The starting design is a 126-residue nanobody directed against a nuclease, of which the target sequence may be just one domain.

Target: MDEKQLEKKFREQVKKRGGLALKFVSPGFRGVPDRLVLTLGKIHFVELKAPGKKPSPIQLVAHQIFARFGFPVWIVDSPESLNTFLDQL

Starting nanobody: QVQLVESGGGLVQAGGSLRLSCAVSGRINSKLDMGWFRQAPGKEREFVATINGITGKTLYADSVKGRFTISRDTAKNMVFLQMNSLKIEDTALYYCAVGGWLSVTLSRDEADYLYWGQGTQVTVSS

The structures and outcomes described here come from computational prediction, and none is an experimental measurement. Residues are numbered sequentially along each chain, without an antibody numbering scheme.

CDR3 makes most of the contacts. The binder's L102 forms backbone hydrogen bonds with target V73 and I75, on either side of W74, while W101 lies against target L60, Q64 and I75. The binder's V104 and L114 reach target helices, and CDR1 and CDR2 contribute through N29, K31 and I54. Each candidate is made from the current lead, initially this design, and compared with it.

## Candidate 1: positions 113 and 115

Replacing Y with E at position 113 and Y with T at position 115 sharply decreases predicted affinity. The tyrosines only graze the target, Y113 at Q64 and Y115 at A67 and R68, yet the variant cannot be placed reliably. The rings may support the shape of CDR3.

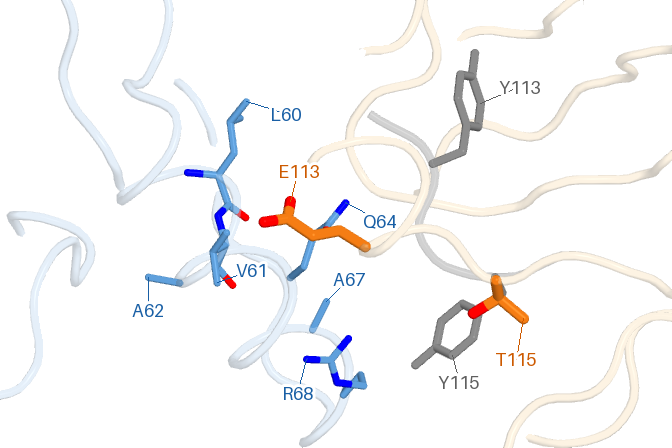
Y to E at 113 and Y to T at 115, overlaid on the earlier pose near target Q64, A67 and R68, with old side chains gray, new ones orange and target residues blue. Throughout, dashed lines are the polar contacts of just the one model drawn; only those that persist from model to model count as bonds in the text.

## Candidate 2: position 101

With W to D at position 101, the nanobody is expected to be a much weaker binder. The tryptophan covers target L60, Q64 and I75, whereas the aspartate variant has no dependable pose. A small, charged group probably suits this largely nonpolar patch poorly.

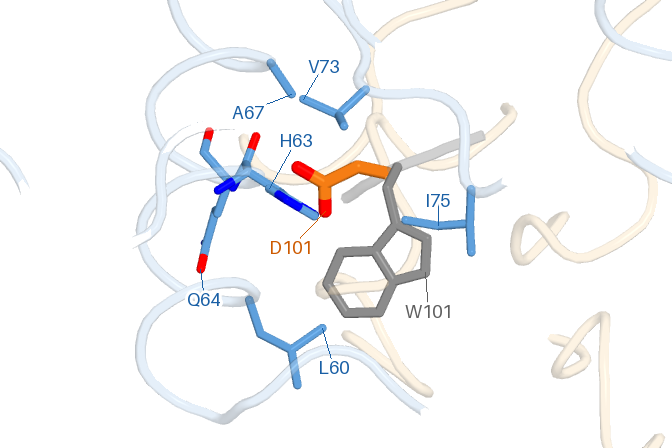
W to D at 101, with target L60, Q64 and I75.

## Candidate 3: position 57

K to M at position 57 comes out far behind in the prediction. This CDR2 lysine just brushes target E80, and with methionine the binding arrangement becomes uncertain. Lost charge attraction could contribute, but so faint a contact does not explain the size of the drop.

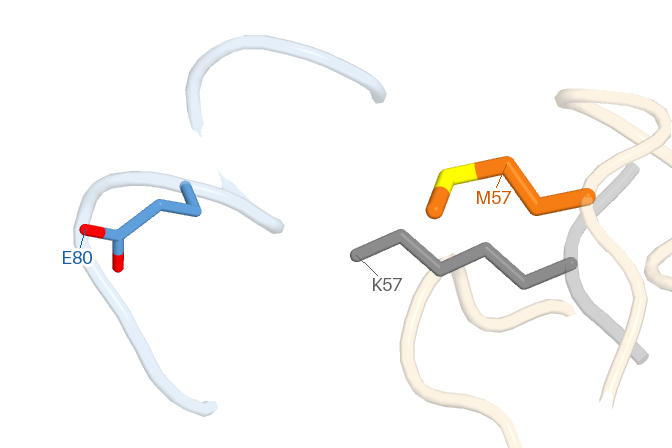
K to M at 57, beside target E80.

## Candidate 4: position 102

L to W at position 102 is predicted to diminish binding greatly. Leucine fits against target P72 and W74 while its backbone pairs with the target strand. With tryptophan no convincing complex emerges, perhaps because the ring is too bulky for such a close approach.

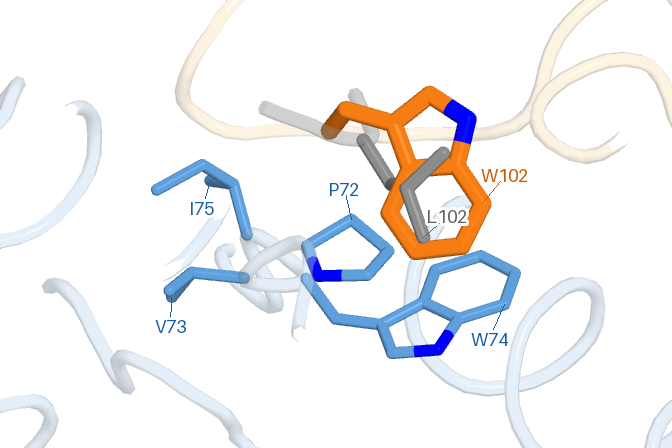
L to W at 102, with target P72, V73, W74 and I75.

## Candidate 5: positions 112 and 115

Predicted affinity increases with D to T at position 112 and Y to F at position 115. D112 skims target L60 and Q64, while T112 makes no lasting contact. F115 rests against target R68, which tyrosine only grazes, and the binder's W101 gains packing and a hydrogen bond with target H63. The loop may sit more snugly, though neither replacement can be credited alone. Both carry forward into the current lead.

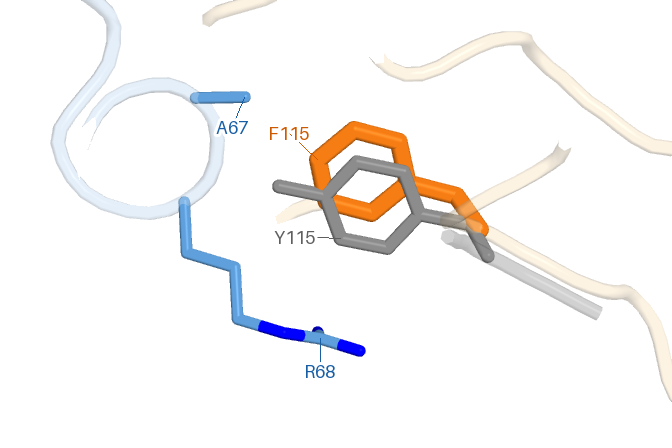
Y to F at 115, with target A67 and R68.

## Candidate 6: positions 32 and 114

Combining L to R at position 32 with L to V at position 114 gives a much weaker predicted binder. In the lead, L32 touches target P72, and L114 lies along target Q64 and R68. The variant's placement is unresolved. Either the added charge or valine's shorter reach could be responsible.

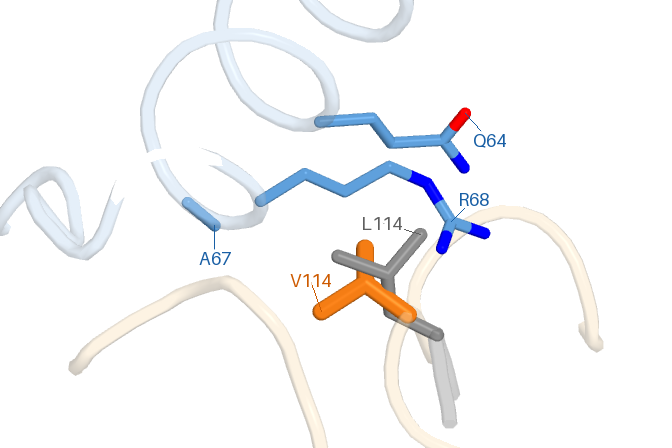
L to V at 114, with target Q64, A67 and R68.

## Candidate 7: positions 54 and 102

I to H at position 54, together with L to S at position 102, comes out far behind in the prediction. Both original side chains lean on target W74, and the variant finds no reliable position. Making both more polar plausibly strips that ring of its hydrophobic partners.

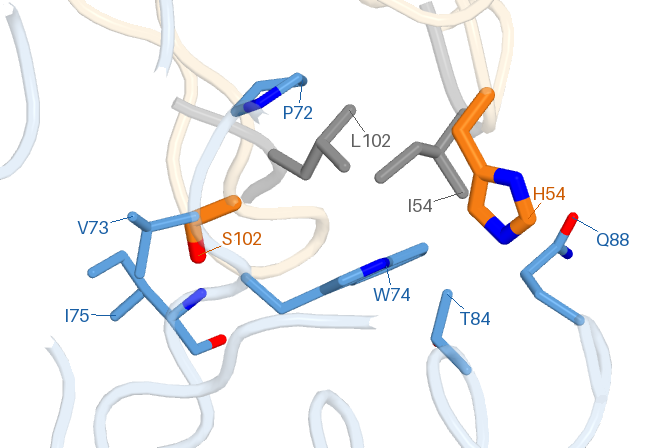
I to H at 54 and L to S at 102, overlaid on the earlier pose around target P72 and W74.

## Candidate 8: position 103

After S to I at position 103, predicted affinity decreases steeply. Serine sits against target I75, so a hydrophobic residue might seem attractive, but the modelled complex becomes uncertain. A branched side chain may crowd the backbone pairing next door.

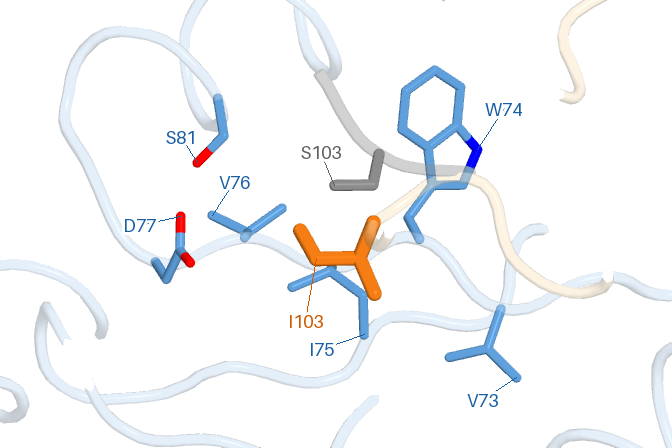
S to I at 103, overlaid on the earlier pose near target W74, I75 and V76.

## Candidate 9: position 102

L to I at position 102 is expected to make a weaker binder. Isoleucine keeps the contacts with target P72 and W74 and the backbone bonds, and the binder's K31 now reaches W74. However, W101 loses its packing and hydrogen bond with target H63. Branching closer to the backbone may nudge the neighboring tryptophan out of place.

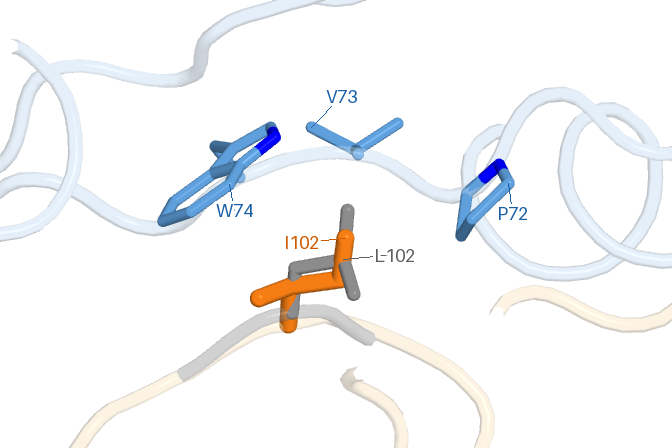
L to I at 102, with target P72, V73 and W74.

## Candidate 10: positions 103 and 114

The pair S to N at position 103 and L to N at position 114 is predicted to diminish binding severely. S103 normally meets target I75, and L114 meets target Q64 and R68, but this variant has no clear pose. Extra bulk at 103 or lost nonpolar surface at 114 could each account for that.

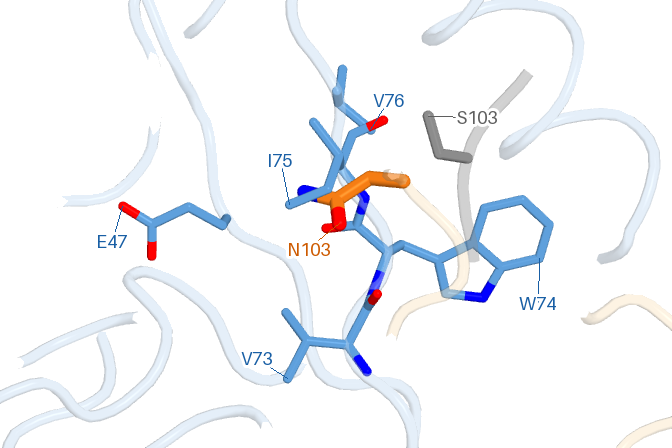
S to N at 103, overlaid on the earlier pose near target V73, W74 and I75.

## Candidate 11: positions 29 and 102

With N to F at position 29 and L to K at position 102, predicted affinity decreases greatly. F29 keeps target P72 and adds G70, and K102 retains leucine's partners and backbone bonds, while the binder's K31 loses its packing against target Q88. These modest shifts hardly explain the result. One possible cost is placing lysine's charge beside nonpolar rings.

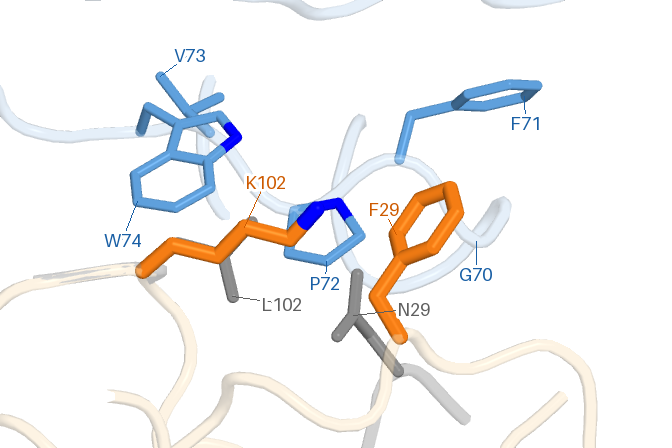
N to F at 29 and L to K at 102, with target G70, P72 and W74.

## Candidate 12: positions 100 and 101

G to N at position 100 plus W to S at position 101 comes out behind in the prediction. Glycine only skirts target A67, P72 and V73, while asparagine reaches target Q64. Serine keeps target I75 but gives up L60, H63 and Q64, and the binder's F115 slips off target R68. The new contact probably cannot make up for the missing ring.

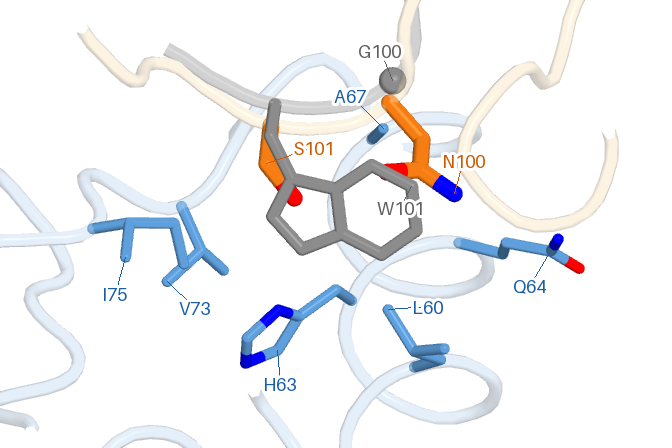
G to N at 100 and W to S at 101, with target L60, H63, Q64 and I75.

## Candidate 13: positions 31 and 100

A much weaker binder is expected from K to D at position 31 and G to D at position 100. K31 hydrogen-bonds to target Q88, and G100 lies near nonpolar target residues. The variant cannot be positioned with confidence, possibly because the carboxylates lose water without finding positive partners.

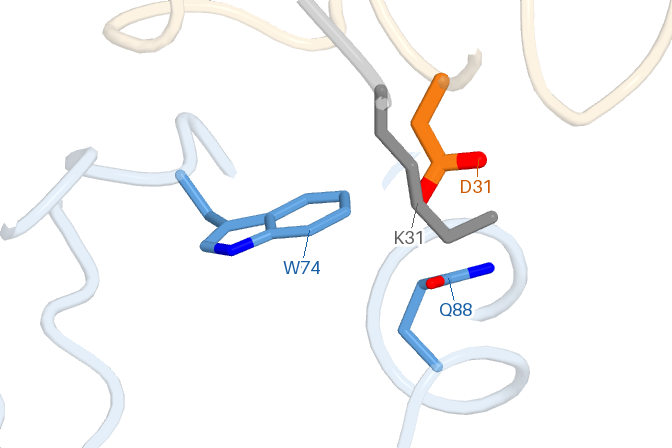
K to D at 31, with target W74 and Q88.

## Candidate 14: positions 31 and 105

K to L at position 31 with T to R at position 105 is predicted to boost binding. L31 gives up lysine's hydrogen bond but nestles against target W74 and Q88. T105 has no persistent partner, whereas R105 forms a salt bridge with target D77. The binder's S103 loses contact with target I75. Hydrophobic cover and charge pairing may both help, and the two replacements join the current lead.

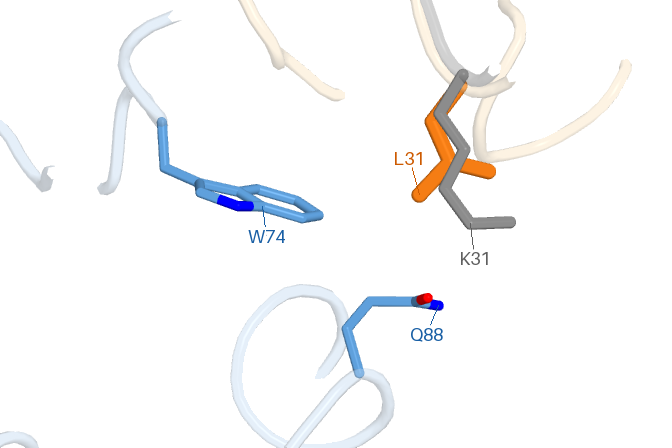
K to L at 31, with target W74 and Q88.

## Candidate 15: positions 55 and 102

Predicted affinity decreases sharply with T to A at position 55 and L to G at position 102. T55 has only a glancing contact with target E80, while L102 is central, and the variant has no trustworthy pose. Glycine removes the side chain facing target P72 and W74 and may loosen the paired backbone, making it the likelier cause.

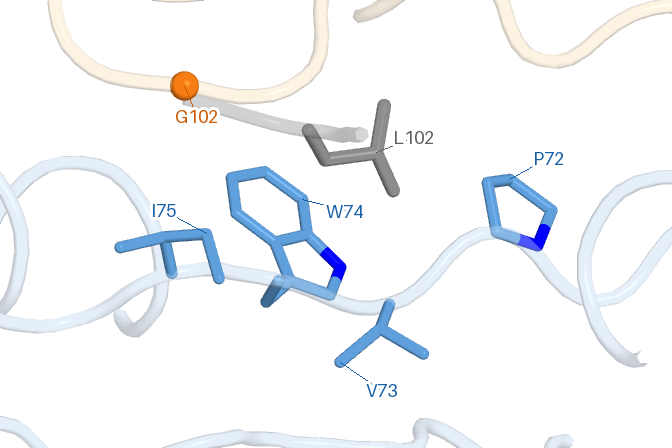
L to G at 102, overlaid on the earlier pose at target P72, V73, W74 and I75.

## Candidate 16: positions 29 and 114

N to W at position 29 and L to E at position 114 together come out far behind in the prediction. In the lead, N29 touches target P72, and L114 spans target Q64, A67 and R68. Although glutamate might pair with R68, no reliable complex appears. Lost leucine packing or crowding by tryptophan could be the reason.

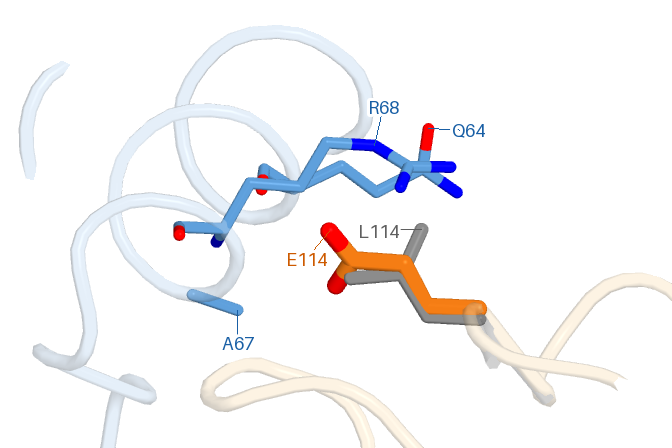
L to E at 114, overlaid on the earlier pose near target Q64, A67 and R68.

## Candidate 17: position 100

G to T at position 100 increases predicted affinity. Where glycine makes only marginal contact, threonine fits against target L60, H63 and Q64 and hydrogen-bonds to Q64. The binder's W101 trades target Q64 for P55, S103 regains target I75, and A111 recovers its backbone bond to Q64. A compact, uncharged side chain apparently fills spare room while offering a polar partner. T100 becomes part of the current lead.

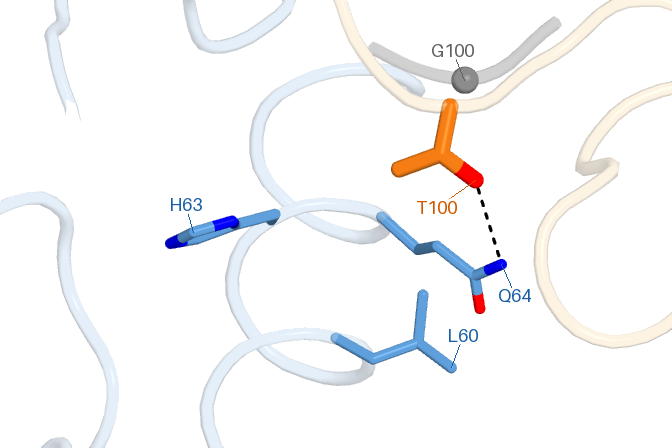
G to T at 100, with target L60, H63 and Q64.

## Candidate 18: positions 101 and 102

W to L at position 101 with L to I at position 102 is expected to give a far weaker binder. L101 keeps target H63 and I75 but loses P55, L60 and the H63 hydrogen bond. I102 retains leucine's contacts. Elsewhere, the binder's I54 leaves target W74, and T100 loses target L60 and its bond to Q64. Hydrophobicity alone seems insufficient here without the right size and shape.

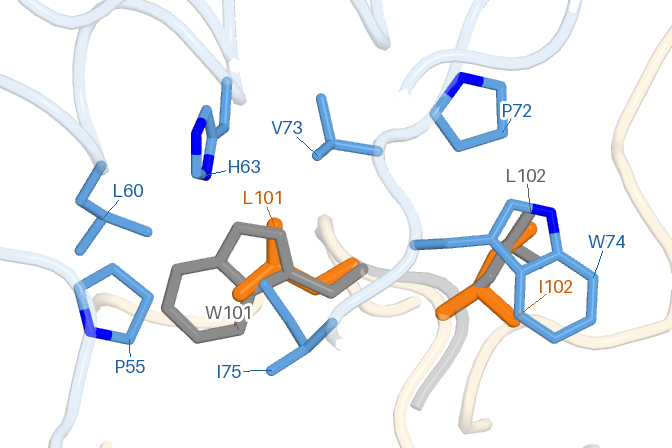
W to L at 101 and L to I at 102, with target P55, L60, H63, P72 and W74.

## Candidate 19: positions 111 and 115

A to E at position 111 and F to Y at position 115 leave predicted affinity essentially unchanged. E111 keeps the backbone bond to target Q64 and adds contact with L60, while Y115 only grazes target A67 and R68. A small gain and loss may cancel, or both may matter little. Neither replacement is kept.

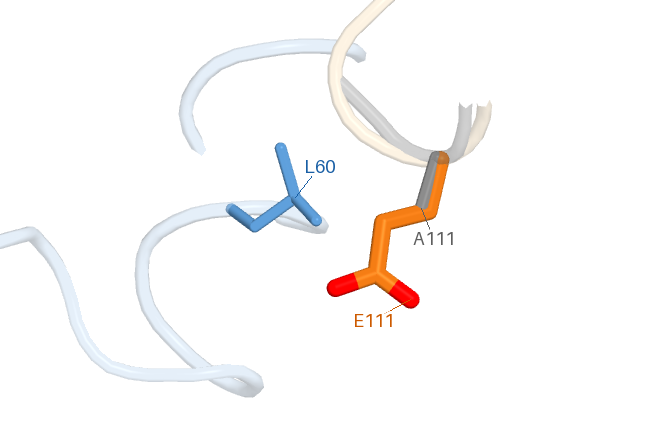
A to E at 111, beside target L60.

## The final design and the target's preferences

The best design overall is candidate 17. It carries L31, T100, R105, T112 and F115, has a confidently modelled interface, and is expected to be a much stronger binder than the start.

Final nanobody: QVQLVESGGGLVQAGGSLRLSCAVSGRINSLLDMGWFRQAPGKEREFVATINGITGKTLYADSVKGRFTISRDTAKNMVFLQMNSLKIEDTALYYCAVGTWLSVRLSRDEATYLFWGQGTQVTVSS

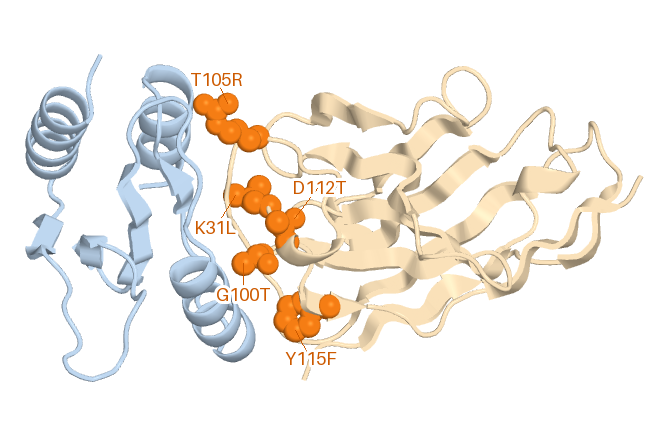
The final complex, with the target pale blue, the binder pale orange and side chains that differ from the start as orange spheres.

The predictions favor a CDR3 that pairs its backbone with target V73 and I75. Leucine suits binder position 102, against target P72 and W74, and even isoleucine falls short. Position 101 favors tryptophan, which spans target P55, L60 and I75 and hydrogen-bonds to H63. On either side, compact residues do best: threonine at 100, bonding to target Q64, and serine at 103.

Around this core, the predictions favor nonpolar binder residues: L31 and I54 at target W74, and L114 and F115 along the target helix bearing R68. The binder's R105 supplies a positive partner for target D77. Support for these outer positions is less direct, because they change only in pairs.

The predictions argue against shrinking or charging 101, replacing L102, enlarging 103 and losing K57. More tentatively, they disfavor aspartate at 31 or 100, shorter or polar residues at 114, and removing the aromatic rings at 113 and 115 together.